Minibinder design against an Rrf2 family transcriptional regulator

The target was an Rrf2 family transcriptional regulator from unclassified Elusimicrobiota.

Target sequence: MKITALQEYGMRCLLQLAEREGTKPIQIRTIAEKEGLSADYVGKILMRLRRYGFVKSVRGLNGGYVLSRIPEKISVGEALMSLSEKPVQLKHLKRDLCAQFPGNLKECVHLRACNVRKIWSIIILQVYGNLNRIPLSTLLGDETLVQSNLSEIFSSGNPAAAAPVPAAPPSRGALS

Starting binder sequence: GKIYVLFVEIEGQRFPLEVDEEDEVDEDELFEYLYLVAFVAVNIDNGGKPLSKEQLERAKELAKKELEKMLKEIEEIR

All structures and binding changes described here were computed predictions, with nothing measured in the lab.

Round 1 tested Q13M in the binder's second strand, where Q13 hydrogen-bonded to target N132 and the backbone of G129. Binding under this edit was predicted to be preserved. Methionine lay against target G129 and R133, and new polar contacts from binder E11, R14 and D45 may have offset the lost bonds. The parent sequence was kept.

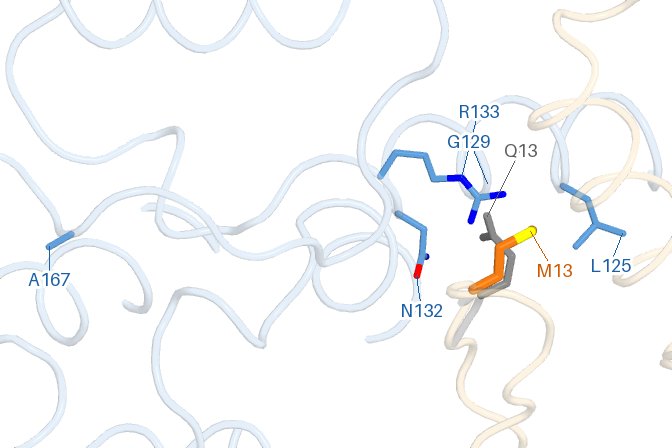
Q13M near target G129, N132 and R133, with the old side chain gray, the new one orange and target residues blue. Only one of the repeated predictions is pictured each time, with dashes for its possible hydrogen bonds; only those that persist from model to model count as bonds in the text.

Round 2 combined V19I/Y33S/L36Y. In the second strand, V19 touched target L90, while on the first helix Y33 touched target V88, L93 and L125, and L36 met I122. The predicted outcome was a large loss of affinity. No reliable bound arrangement emerged, so contacts could not identify the cause, and the edits were dropped.

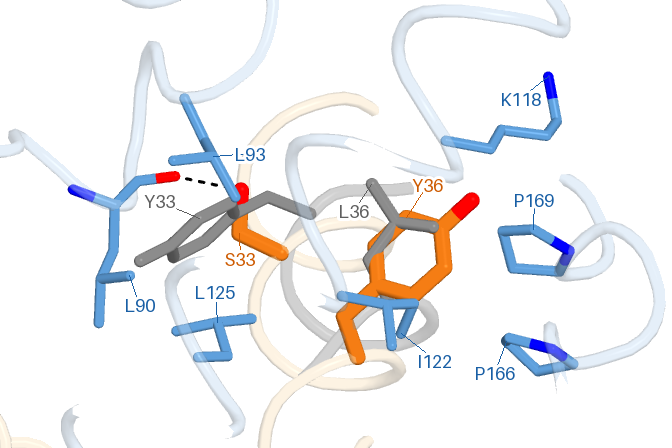
L36Y and Y33S with target L93, I122 and L125.

Round 3 made E29A/L36N/D45N, all on the first helix. E29 rested against target K94 and L36 against I122, while D45 had no consistent partner. With these edits, the binder was expected to bind more strongly. A29 and N36 kept those contacts, N36 added a hydrogen bond to target K118, and N45 remained unpaired. A small polar group may suit the spot beside that lysine, though no edit was isolated. This became the parent sequence.

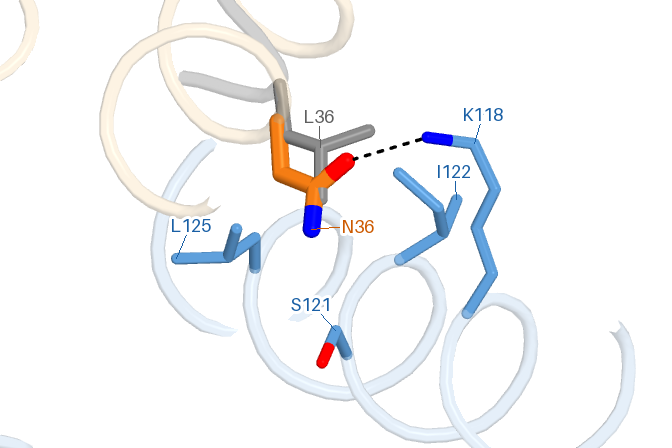
L36N with target K118, S121 and I122.

Round 4 tried V5Y/R14K/V37Y. V5, in the first strand, touched target R51 and Y52, R14 formed a salt bridge with target E78, and V37, on the first helix, met target L125. Predicted binding was severely impaired. Both tyrosines kept their positions' partners, but K14 lost the bridge while staying near the like-charged target R69, and the binder shifted. Added bulk, the missing bridge or both could have been responsible. The edits were discarded.

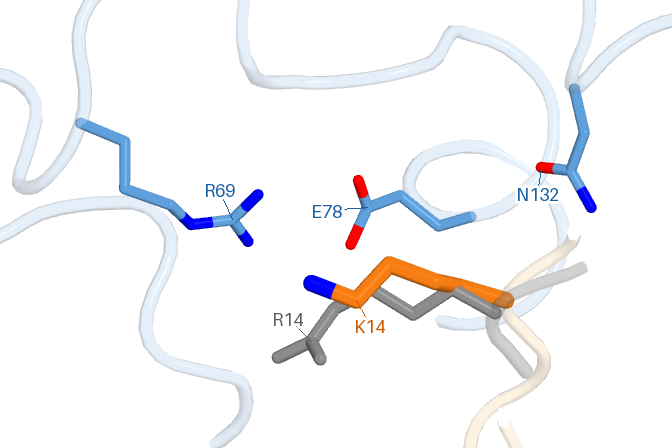
R14K with target R69 and E78.

Round 5 tested Y33I, replacing the tyrosine that spanned target V88, L93 and L125. The prediction was a loss of affinity. Isoleucine reached only L93, apparently too short to cover this hydrophobic patch, so Y33 stayed.

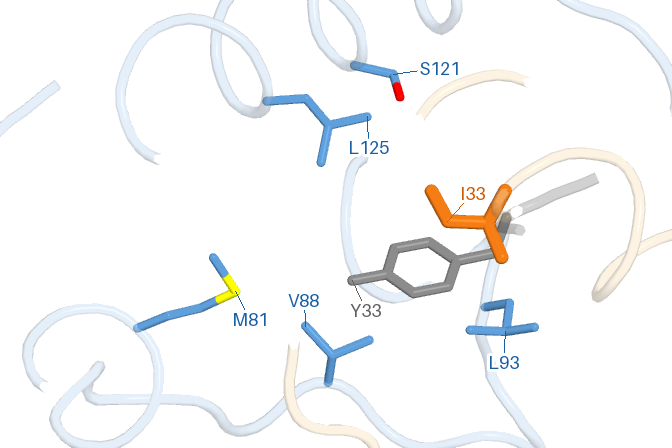
Y33I with target V88, L93 and L125.

Round 6 made V37F alone, at the valine facing target L125. The edited binder was expected to bind far less strongly. F37 still touched L125, and the contacts offered no clear explanation. A ring may be too bulky here, which would also fit V37Y in round 4. Valine was retained.

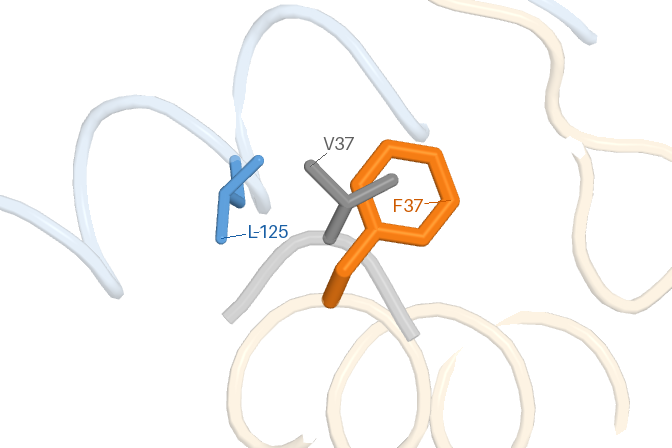
V37F with target L125.

Round 7 tried Y33F, removing just the hydroxyl from the side chain that touched target V88, L93 and L125. Binding was predicted to be impaired. Phenylalanine kept V88 and L93 but, like isoleucine, missed L125, suggesting that tyrosine's full reach mattered. The edit was dropped.

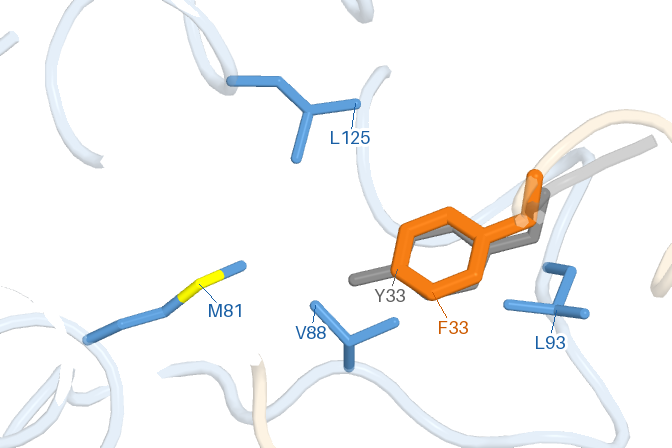
Y33F with target V88, L93 and L125.

Round 8 tested D23A at a loop residue lying against target K91. The predicted outcome was essentially no change in affinity. Alanine only grazed K91, so that contact probably contributed little. The parent sequence was unchanged.

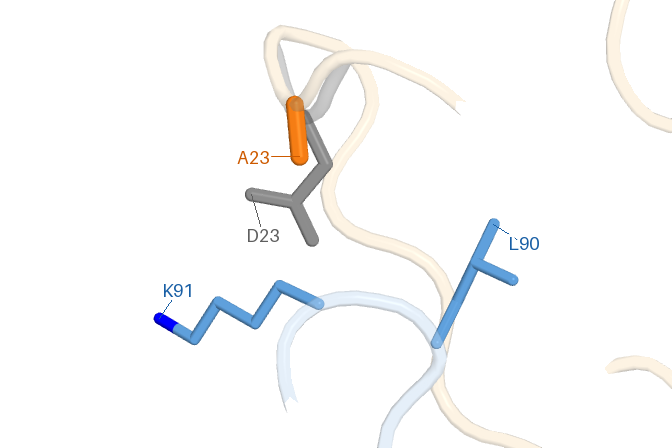
D23A with target L90 and K91.

Round 9 combined Q13R/L17F/V37L. Q13 bonded to target G129 and N132, L17 lay along target V88, Q89 and L90, and V37 met target L125. This binder was expected to bind much less strongly. R13 lost the N132 bond and brought positive charge near target R133, F17 lost Q89, and L37 kept L125 while binder F15 lost it. Repulsion and crowding were both plausible causes, and none of the edits was kept.

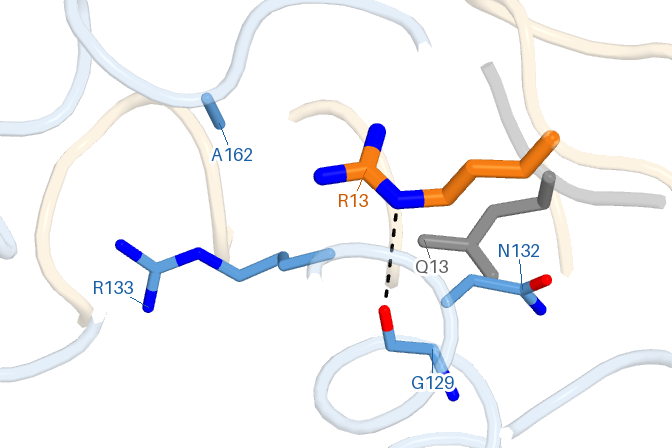
Q13R with target G129, N132 and R133.

Round 10 made D26S/A29M/Y33F. The loop residue D26 brushed target K94, A29 rested on it, and Y33 covered target V88, L93 and L125. Modelled binding was impaired. S26 grazed target L93 and M29 spread across L93, K94 and R95, but F33 again missed L125. Round 7 suggested that Y33F could account for the decline, and the set was discarded.

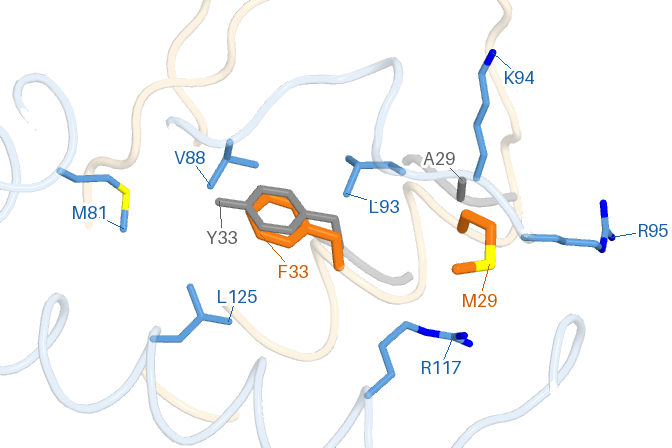
Y33F and A29M with target V88, L93, K94, R95 and L125.

Round 11 tested F15I in the second strand, where F15 touched target M81, L125, Y128 and G129. A loss of affinity was predicted. Isoleucine retained only M81, and binder Y33 also lost target L125. The broad ring probably filled this site better, so F15 stayed.

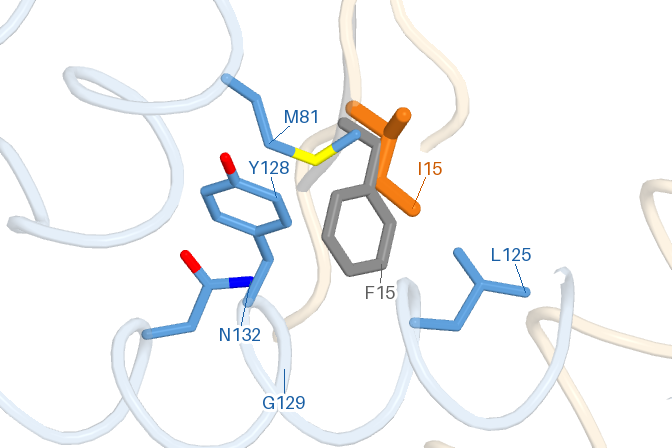
F15I with target M81, L125, Y128 and G129.

Round 12 tried F7W in the first strand, where F7 touched target Y52. With this edit, the binder was expected to bind more strongly. Tryptophan kept Y52 and reached target F54 and E78, probably burying more surface with its larger ring system. Elsewhere, binder N36 gained a hydrogen bond to target S121. This became the parent sequence.

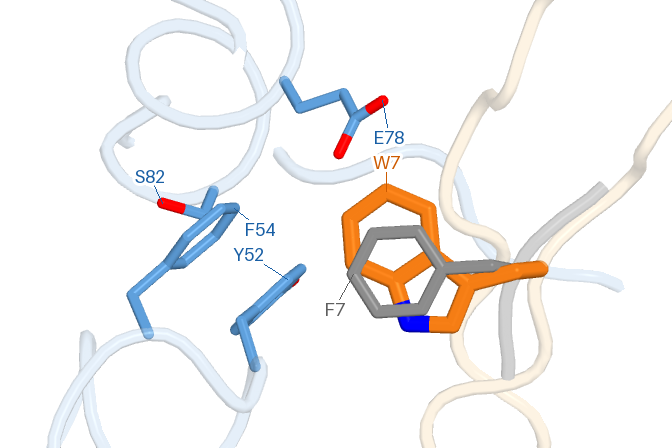
F7W with target Y52, F54 and E78.

Round 13 combined I3E/L30Y/E76A. L30, on the first helix, touched target L90 and L93, while I3 in the first strand and E76 on the second helix had no stable partners in the parent sequence. Binding was predicted to be improved. E3 formed a salt bridge with target R51, Y30 kept both leucines, and A76 remained unpaired. Binder D26 also gained a salt bridge and a hydrogen bond with target R95. The new charge pairs may have helped, but the edits were not separated, and all three were carried forward.

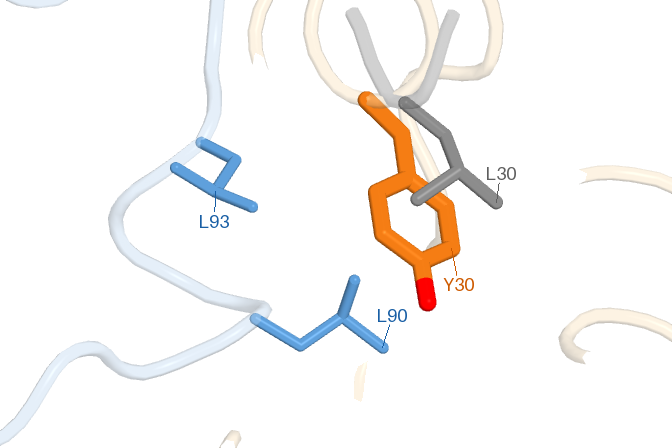
L30Y with target L90 and L93.

Round 14 made Y30I/N36F/I44H along the first helix. Y30 touched target L90 and L93, N36 hydrogen-bonded to target K118 and S121, and I44 met target G129 and N130. The predicted outcome was a large loss of affinity. The binder shifted, leaving I30 on L90 alone, F36 on target I124 and H44 on target R133. Losing the bonds from position 36 may have helped unseat the helix. The edits were dropped.

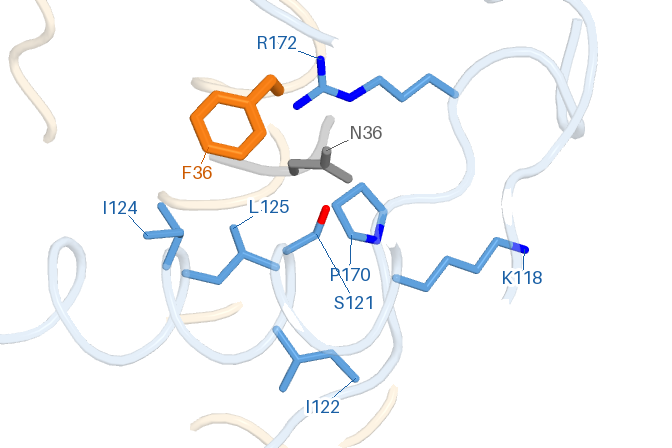
N36F with target K118, S121, I122 and I124.

Round 15 tried E3A/Q13D/N36Y. E3 paired with target R51, Q13 bonded to target G129 and N132, and N36 to target K118 and S121. The edited binder was expected to bind far less strongly. A3 only skimmed R51, D13 traded its bonds for a salt bridge with target R133, and Y36 merely leaned on target I122. One new charge pair apparently could not replace the lost polar contacts, and the set was not kept.

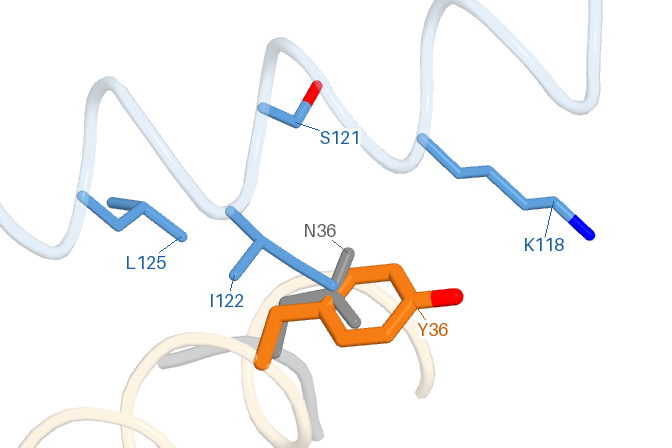
N36Y with target K118, S121 and I122.

Round 16 tested N36D alone, at the asparagine that bonded to target K118 and S121 and touched I122. Predicted binding was impaired. Aspartate kept S121 and I122 and formed a salt bridge with K118, while binder D26 lost its contacts with target K94 and R95. The local contacts did not explain the decline, though partly burying a charge may have been costly. N36 stayed.

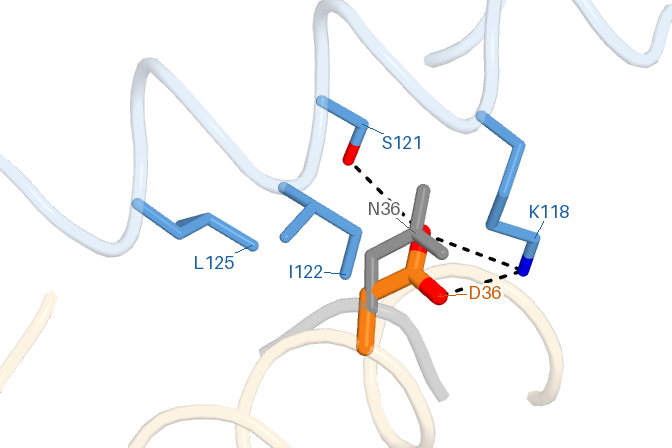
N36D with target K118, S121 and I122.

The best design came from round 13 and carried I3E/F7W/E29A/L30Y/L36N/D45N/E76A. It had a confidently modelled interface and was predicted to bind far more strongly than the starting binder.

Final binder sequence: GKEYVLWVEIEGQRFPLEVDEEDEVDEDAYFEYLYNVAFVAVNINNGGKPLSKEQLERAKELAKKELEKMLKEIEAIR

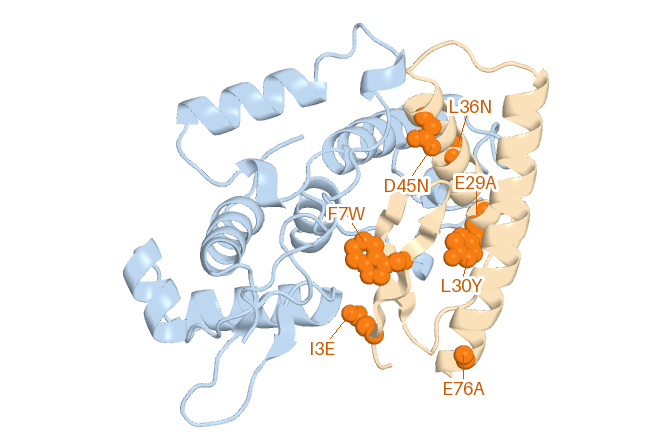
The final complex, with the target pale blue, the binder pale orange and side chains that differ from the start as orange spheres.

The predictions favored a binder that covered the target's hydrophobic surface with closely fitted side chains: tryptophan at 7 against target Y52 and F54, phenylalanine at 15 against M81 and L125, tyrosine at 33 across V88, L93 and L125, and a compact valine at 37 against L125. Binder E18 paired its backbone with target V88 and L90, although it was never varied. Among polar contacts, the predictions favored neutral asparagine at 36 beside target K118 and S121, and the best design also paired binder E3 with target R51, R14 with E78, and D26 and D28 with R95. Methionine at 13 and alanine at 23 were tolerated. The predictions argued against shrinking 15 or 33, enlarging 37 or placing aspartate at 36. Aromatics at 36 and charges at 13 also fared poorly, but were tested only alongside other edits.